Reading an antibody interface with a restriction endonuclease

The target is a restriction endonuclease, a DNA-cutting enzyme, from Gammaproteobacteria; the sequence may cover just one domain. Its site spans several strands, a helix and a loop, mixing hydrophobic side chains with polar and charged ones.

Target sequence: MKIEVACLKNASTKDKGDLLEGLSKKLLEAQGYVVINEIRIVGAELDLLCKHKISGKEIYVECKAQKENIASSILRQLWGTVESEEYNEGWLITTSEFTKDAKGFIEKWKQKPKDKSARLSFYSPQDVIDSLISASTALLTMQQMS

The starting binder is an antibody Fv: VH: QVQLVQSGAEVKKPGSSVKVSCKASGYTIRQYSMHWVRQAPGQGLEWIGYIDPKHGSIEYNQKFKDKATITADESTNTAYMELSSLRSEDTAVYYCARFHFAFRYWGQGTLVTVSS VL: DIQMTQSPSTLSASVGDRVTITCSASSSVSDLHWYQQKPGKAPKLLIYTVKYLKSGVPARFSGSGSGTEFTLTISSLQPDDFATYYCHQQSESSSTFGQGTKVEVK

Modelled complex:
Amino acid sequence: MKIEVACLKNASTKDKGDLLEGLSKKLLEAQGYVVINEIRIVGAELDLLCKHKISGKEIYVECKAQKENIASSILRQLWGTVESEEYNEGWLITTSEFTKDAKGFIEKWKQKPKDKSARLSFYSPQDVIDSLISASTALLTMQQMS
Amino acid sequence: QVQLVQSGAEVKKPGSSVKVSCKASGYTIRQYSMHWVRQAPGQGLEWIGYIDPKHGSIEYNQKFKDKATITADESTNTAYMELSSLRSEDTAVYYCARFHFAFRYWGQGTLVTVSS
Amino acid sequence: DIQMTQSPSTLSASVGDRVTITCSASSSVSDLHWYQQKPGKAPKLLIYTVKYLKSGVPARFSGSGSGTEFTLTISSLQPDDFATYYCHQQSESSSTFGQGTKVEVK
């Protein structure tokens, strides 16, 4: 992810959004989710509605590949959507960095009781890479055992 | 907690205009497109159009392109739909509805009656 | 513009009946929803994206279909289910409702 994002320095906003879409869908599949609906928004924004194959959890996912840092207002808006639309969880998947205020929001959010803190997940560029590496390692292990 | 409250019923003469308001509470109207849907007496639902303030887009059903004008005022958290050159067939209940994958939140409706 | 046609326009049924409402699209759609409306009230979302029940909607409601043909089913009609039902397609720049199906007491 970090290497792929860095290699896209000259890429258009559309190209960055297409890459993030592919990686985000792989991440969601690795976590057992199916995309059931989506909204594409000009400017490399993609919103996904997903349902877990086993638990039936419904999650709302925002994918952002913008150059600007993610402000805390974006995180509050994500929570507002999750709450008002009655989704089980909200995820932000982004190639962008977070502002100081957004990092503070995330830190405070994670300190909340587990039944609330688990309702938002934040995937930075490194988090996406780490999760995909773990998924690839598990797949290689399964192939070697066959 | 999300609520859409529309302006009250209107009785109008043919040829006049009317502006229906839809005030949102519990969220900021910039974040979601606001759609307008009408229902003539005894009839089904007809989509009129929407405004998406975040992305600056407005779209209309071709049937209503010369009839309706949709706007939004973010400072008052209110969407508007103006109907011009009213005729008797414009008599209907007009709804605003917030879109997020589907229409989960609707206003209570505004009856516009056009009679001489 | 995509046209949505519901069948039947009116359906007379008794409590306990299995009710089936069909929605046909003039071209292929994937973003199809179902709404219930009672007299004097705004429509109420039942099913989104073909088959997913909105939270709080009874399990007797189900949706199915793909392409151009879609179905809303009520497995055992209850008194609260006498209402008008609309299918709805949403695309990037267009939104279309079926003409409605009134489910009324036999």
């Amino acid at each position: 992810m970090k290497i792929e994002v860095a290699c896209l320095k000259n890429a258009s906003t559309k190209d960055k959004g297409d890459l993030l879409e592919g990686l985000s869908k792989k991440l969601l599949e690795a976590q057992g989710y199916v995309v059931i609906n989506e909204i594409r928004i000009v400017g490399a924004e993609l919103d996904l509605l997903c349902k877990h194959k086993i638990s039936g959890k419904e999650i709302y996912v925002e994918c952002k590949a913008q150059k600007e840092n993610i402000a805390s207002s974006i995180l509050r808006q994500l929570w507002g959507t999750v709450e008002s639309e009655e989704y089980n969880e909200g995820w932000l998947i982004t190639t962008s960095e977070f502002t100081k205020d957004a990092k503070g929001f995330i830190e405070k959010w994670k300190q909340k009781p587990k039944d609330k803190s688990a309702r938002l997940s934040f995937y930075s560029p490194q988090d996406v890479i780490d999760s995909l590496i773990s998924a690839s390692t598990a797949l290689l292990t399964m192939q070697q055992m066959s | 907690q999300v609520q859409l409250v529309q302006s009250g019923a209107e009785v109008k003469k043919p040829g006049s205009s009317v502006k229906v308001s839809c005030k949102a509470s519990g969220y900021t109207i910039r974040q979601y497109s606001m759609h307008w849907v009408r229902q003539a007496p005894g009839q089904g639902l007809e989509w009129i159009g929407y405004i998406d303030p975040k992305h600056g887009s407005i779209e209309y059903n071709q049937k209503f392109k010369d009839k309706a004008t949709i706007t939004a005022d973010e400072s008052t958290n209110t969407a508007y739909m103006e109907l011009s050159s009213l005729r008797s067939e414009d008599t209907a209940v007009y709804y605003c509805a917030r879109f997020h994958f589907a229409f989960r939140y609707w206003g209570q409706g505004t009856l516009v009656t056009v009679s001489s | 513009d995509i046209q949505m046609t519901q069948s039947p326009s009116t359906l007379s049924a008794s409590v306990g009946d299995r009710v089936t409402i069909t929605c046909s699209a003039s071209s292929s759609v994937s973003d199809l929803h179902w709404y219930q409306q009672k007299p004097g009230k705004a429509p109420k979302l039942l099913i989104y994206t073909v088959k997913y029940l909105k939270s709080g909607v009874p399990a007797r409601f189900s949706g199915s279909g793909s392409g151009t043909e879609f179905t809303l089913t009520i497995s055992s009609l209850q008194p609260d289910d006498f209402a008008t039902y609309y299918c709805h397609q949403q695309s990037e720049s267009s939104s279309t409702f079926g003409q409605g199906t009134k489910v009324e007491v036999k």

Numbering runs sequentially along each chain, without an antibody numbering scheme. Binder residues carry VH or VL, and all others belong to the target. Every structure and effect on binding here is a computed estimate, not a measurement. Each candidate is made from, and compared with, the best design so far.

Does combining VH Y32F, VH F101G and VL Y52F favour binding or disfavour it? Prediction: it strongly disfavours it. VH Tyr32 originally hydrogen-bonds to Thr81, VL Tyr52 rests on Ile36 and Lys51, and VH Phe101 in CDR-H3 nestles among Asn37, Glu38, Ile39, Asp47, Leu48, Leu49 and Tyr60. The candidate cannot be placed reliably on the target. Removing that central ring is the likeliest cause, though the three mutations are not separated.

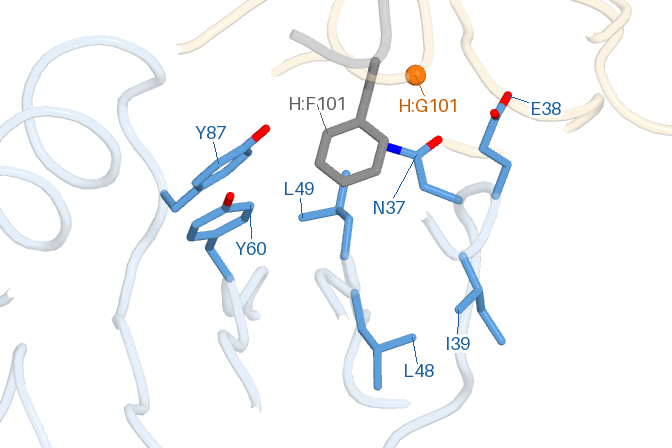
VH F101G near target Ile39, Leu49 and Tyr60, with the old side chain gray, the new one orange and the target's residues blue. Dashes in these pictures mark polar contacts in a single prediction; the discussion ignores those that don't recur across predictions.

What happens to binding with VH F101N and VL Y48K? Prediction: it likely drops sharply. A small polar amide replaces the central ring, while lysine replaces a framework tyrosine that lies against Leu49 and hydrogen-bonds to Glu58. No trustworthy arrangement emerges. Either mutation could deprive Leu49 and its neighbours of hydrophobic cover.

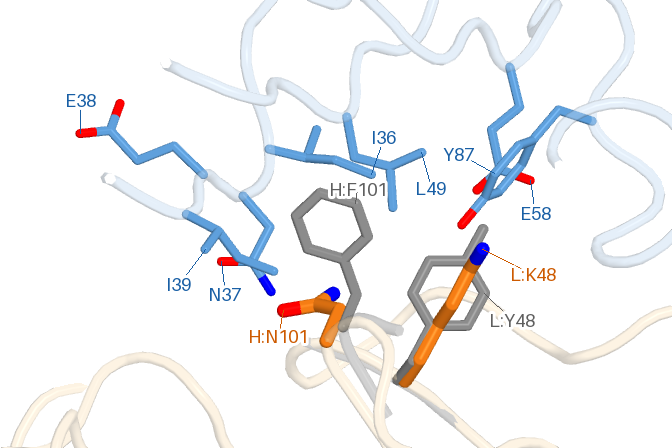
VH F101N and VL Y48K, laid onto the earlier design's pose, near target Ile39, Leu49 and Glu58.

Is this binder improved by VL Y52I? Prediction: it appears not; binding worsens greatly. This CDR-L2 mutation alone leaves the binding mode uncertain. Isoleucine is hydrophobic, but its short, branched shape probably cannot span Ile36 and Lys51 as the flat ring does.

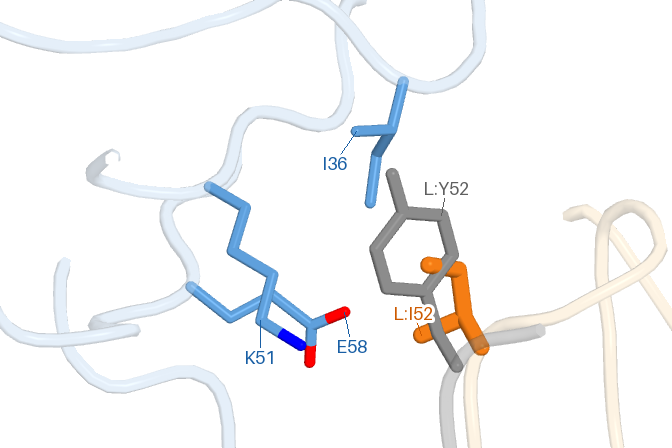
VL Y52I with target Ile36, Lys51 and Glu58.

Might VL Y48F make this a weaker binder? Prediction: yes, a weaker binder. The ring keeps Leu49 and picks up Ile36, but without its hydroxyl the hydrogen bond to Glu58 is gone. Two VH contacts with Ser84 and Glu85 also lapse. The hydroxyl seems to matter beside this charged part of the site.

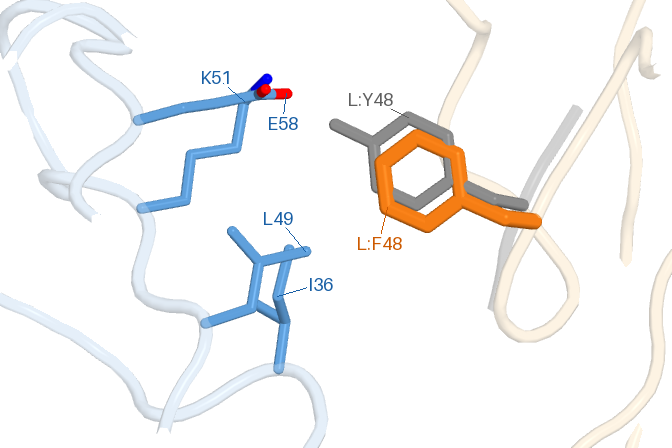
VL Y48F with target Ile36, Leu49, Lys51 and Glu58.

Does binding survive VH A102G intact? Prediction: yes, essentially intact. Neither alanine nor glycine at this CDR-H3 position touches the target consistently. Neighbouring residues give up contacts with Asp47, Ser84 and Glu85 at no evident cost. With nothing gained, the starting design remains the best so far.

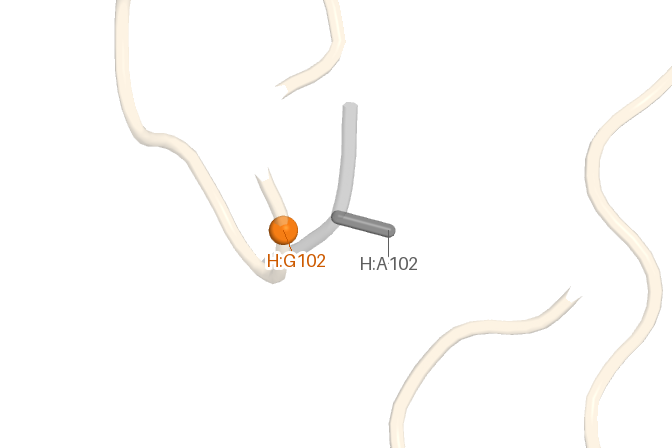
VH A102G, with no target residue close enough to be drawn.

Does VL D31Y favour binding or disfavour it? Prediction: it strongly favours it. The CDR-L1 aspartate hydrogen-bonds to Asn37, whereas tyrosine lies against that residue. VL Gln90 now bonds to Asn37, VL Thr49 shifts its packing from Asn37 to Ile36, and VH Phe99 reaches Ile39. The ring plausibly helps seat the whole strand, and removing a negative charge near an acidic site may help too. This mutation is carried forward.

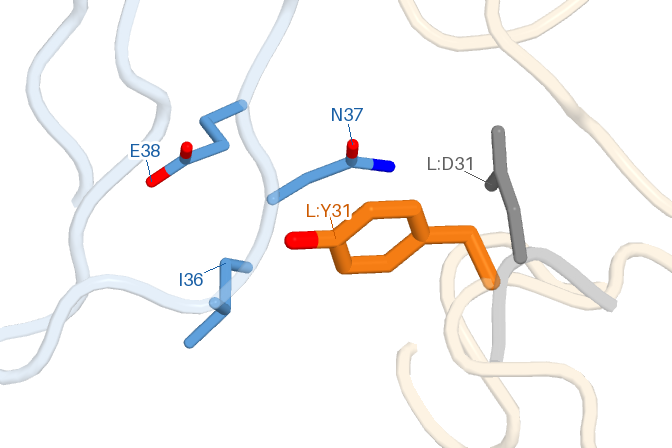
VL D31Y with target Ile36, Asn37 and Glu38.

What happens to binding in the VH Y32F variant? Prediction: it likely stays put. The CDR-H1 ring still rests on Thr81 in the helix, though their hydrogen bond disappears. Unlike the hydroxyl of VL Tyr48, this one seems dispensable. The mutation is not kept at this point.

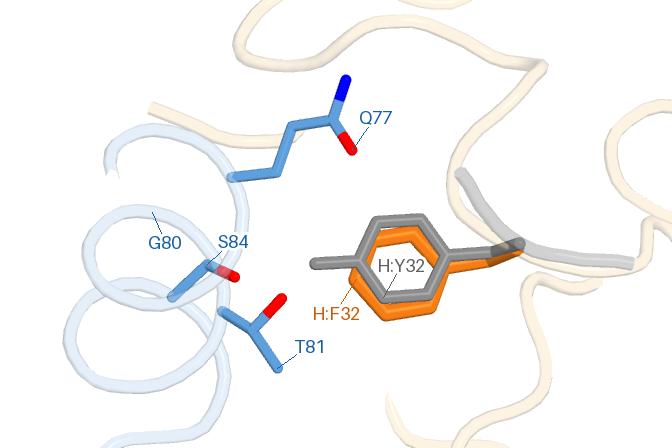
VH Y32F with target Gln77, Gly80, Thr81 and Ser84.

Is this binder improved by VL E92N and VL S93R? Prediction: it appears not; little changes. In CDR-L3, VL Glu92 only grazes Arg40, while asparagine leans against it and hydrogen-bonds to its backbone. VL position 93 makes no lasting contact as serine or arginine. The added bond brings no clear benefit, and the pair is set aside.

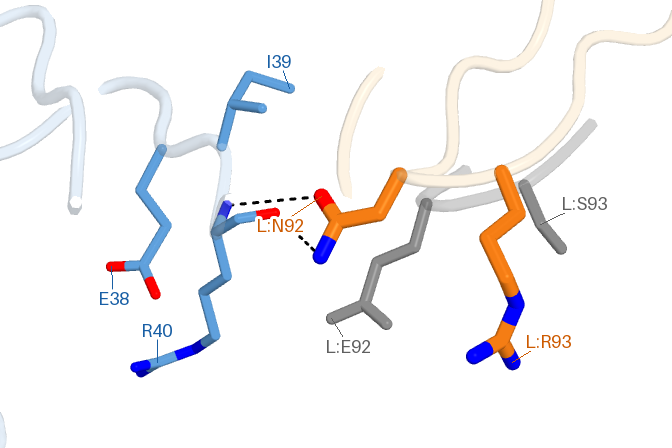
VL E92N and VL S93R with target Glu38, Ile39 and Arg40.

Would VH K54R, VH F101Y and VL Y31D together make a weaker binder? Prediction: yes, a much weaker one, with no dependable placement on the target. Arginine replaces the CDR-H2 lysine paired with Glu45, the central ring gains a hydroxyl that may not fit its snug surroundings, and VL Tyr31 is withdrawn from Asn37. That reversal probably costs something, but the starting design docks with VL Asp31, so the VH mutations also fall under suspicion.

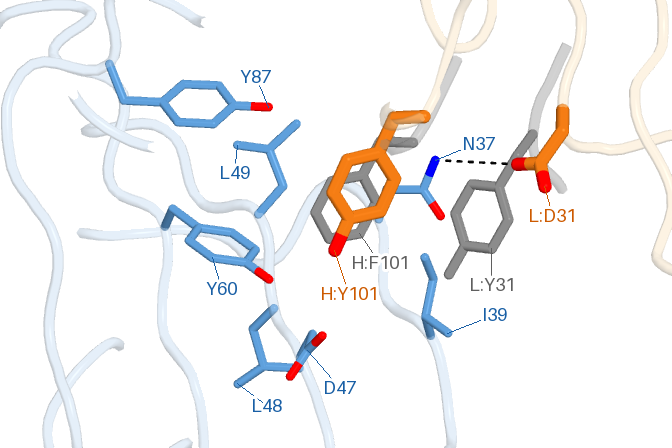
VH F101Y and VL Y31D with target Asn37, Ile39, Leu49 and Tyr60.

Does binding survive VH Q31L, VH Y32F and VL S94L intact? Prediction: yes, and it improves. VH Leu31 keeps the glutamine's contact with Gln77 and adds Gly80, while VH Phe32 trades its bond to Thr81 for packing across Thr81, Ser84 and Glu85. VL position 94 stays clear of the target. Elsewhere, VH Lys54 switches from Glu45 to Glu62, escaping the like charge of Lys64. Broader hydrophobic cover of the helix is a reasonable explanation, but VH Y32F alone was neutral and no single mutation can claim the gain. All three are carried forward.

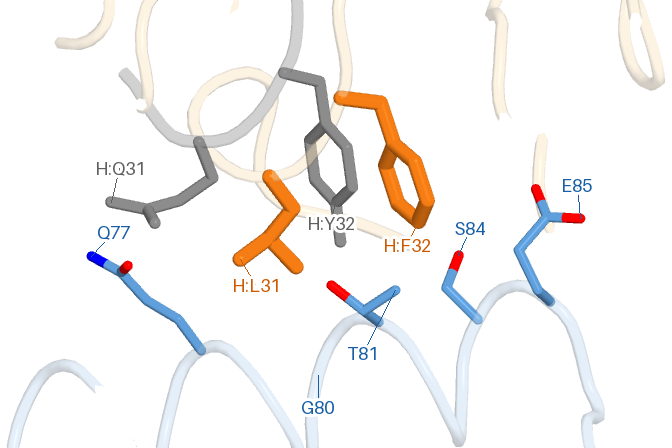
VH Q31L and VH Y32F with target Gln77, Gly80, Thr81, Ser84 and Glu85.

Does VH Y105F favour binding or disfavour it? Prediction: it disfavours it. Both rings merely brush Ser84 and Glu85 from the end of CDR-H3, so direct contacts do not explain the decline. VH Leu31 and VH Phe32 lose their newly won helix contacts, and VH Lys54 nears Lys64 again, suggesting an indirect shift in fit.

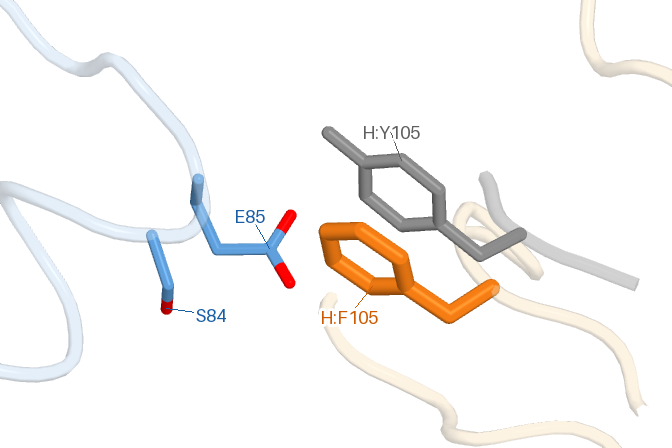
VH Y105F with target Ser84 and Glu85.

What happens to binding in the VH R104E variant? Prediction: it likely falls steeply. The CDR-H3 arginine forms a salt bridge with Glu85, and glutamate puts a negative charge beside that acid. Nearby contacts with Thr81 and Ser84 vanish, consistent with repulsion. New hydrogen bonds to Ile36 and Asn37 do not appear to compensate.

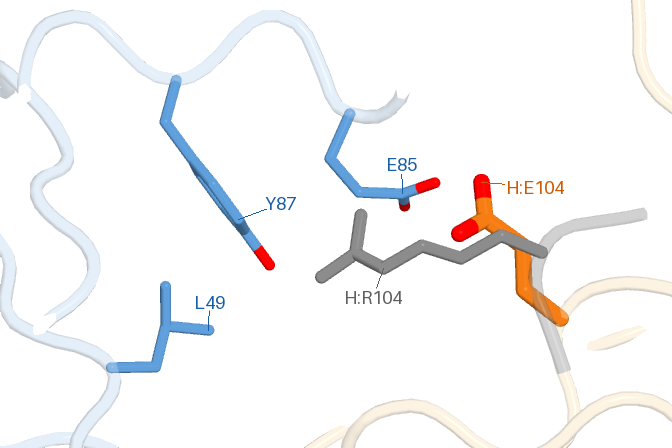
VH R104E with target Leu49, Glu85 and Tyr87.

Is the best design so far, now carrying the three added mutations, improved by VL E92N and VL S93R? Prediction: it appears so. VL Asn92 again turns a glancing contact with Arg40 into packing and a backbone hydrogen bond. This time VL Arg93 lies across Ile39 and Ile41, which serine does not reach, presumably using its long hydrocarbon stem. VL Thr49, VH Phe101 and VL Tyr31 also gain hydrogen bonds along Ile36 to Glu38. A pair that was neutral earlier thus seems to depend on its background, and both mutations are kept.

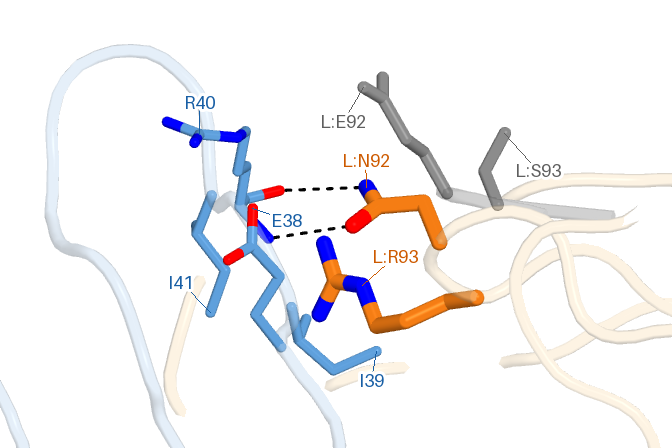
VL E92N and VL S93R with target Glu38, Ile39, Arg40 and Ile41.

Might VH R30Q, VL Y31L and VL T49L make this a weaker binder? Prediction: yes, far weaker. VH position 30 loses only a faint contact with Gln77. VL Leu31 scarcely reaches Asn37 and lacks the tyrosine's bond to the Glu38 backbone. VL Leu49 still touches Ile36 but forfeits the threonine's bonds to Asn37 and the Ile36 backbone. CDR-H1 packing on the helix thins as well. Losing polar partners for the strand is a plausible cause, though the blame cannot be divided.

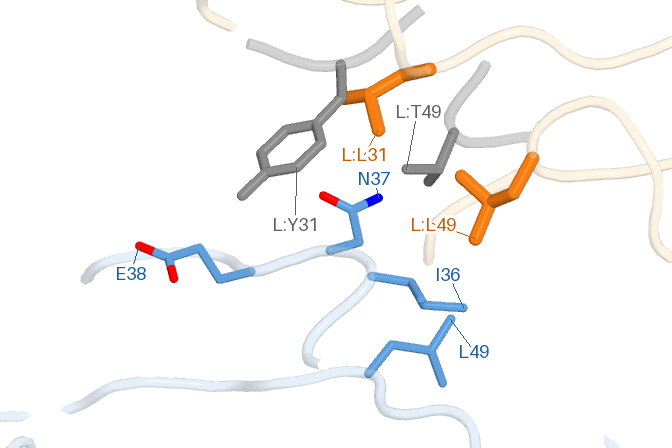
VL Y31L and VL T49L with target Ile36, Asn37, Glu38 and Leu49.

The best design overall carries VH Q31L and Y32F with VL D31Y, E92N, S93R and S94L. Its modelled interface is confident, and it is predicted to bind far better than the start.

Final sequence: VH: QVQLVQSGAEVKKPGSSVKVSCKASGYTIRLFSMHWVRQAPGQGLEWIGYIDPKHGSIEYNQKFKDKATITADESTNTAYMELSSLRSEDTAVYYCARFHFAFRYWGQGTLVTVSS VL: DIQMTQSPSTLSASVGDRVTITCSASSSVSYLHWYQQKPGKAPKLLIYTVKYLKSGVPARFSGSGSGTEFTLTISSLQPDDFATYYCHQQSNRLSTFGQGTKVEVK

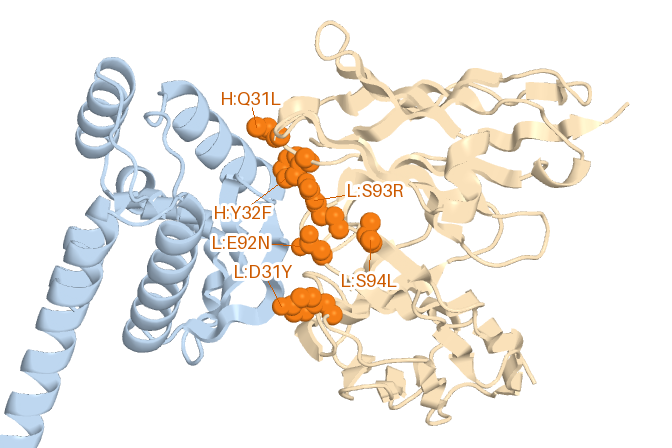
The whole final complex, with the target pale blue, the binder pale orange and side chains that differ from the start as orange spheres.

So what does this target want? The predictions favour aromatic rings over its strands: VH Phe101 amid Ile39, Leu49 and Tyr60, VL Tyr52 across Ile36 and Lys51, VL Tyr48 with its hydroxyl toward Glu58, and VL Tyr31 on Asn37, the largest gain from a single mutation. They also favour hydrogen-bonding partners along Ile36 to Arg40, such as VL Thr49, Gln90 and Asn92, with a long side chain at VL 93 over Ile39 and Ile41 when the background suits it.

On the helix, the predictions favour hydrophobic side chains at VH 31 and 32, supported as part of a group, and positive charge facing Glu85, supplied by VH Arg104 alongside VH Arg98. They argue against an acid at VH 104, isoleucine at VL 52, and removing the hydroxyl from VL Tyr48 or VH Tyr105. Replacing VH Phe101, or putting leucine at VL 31 and 49, also looks risky, although those mutations appear only in combinations.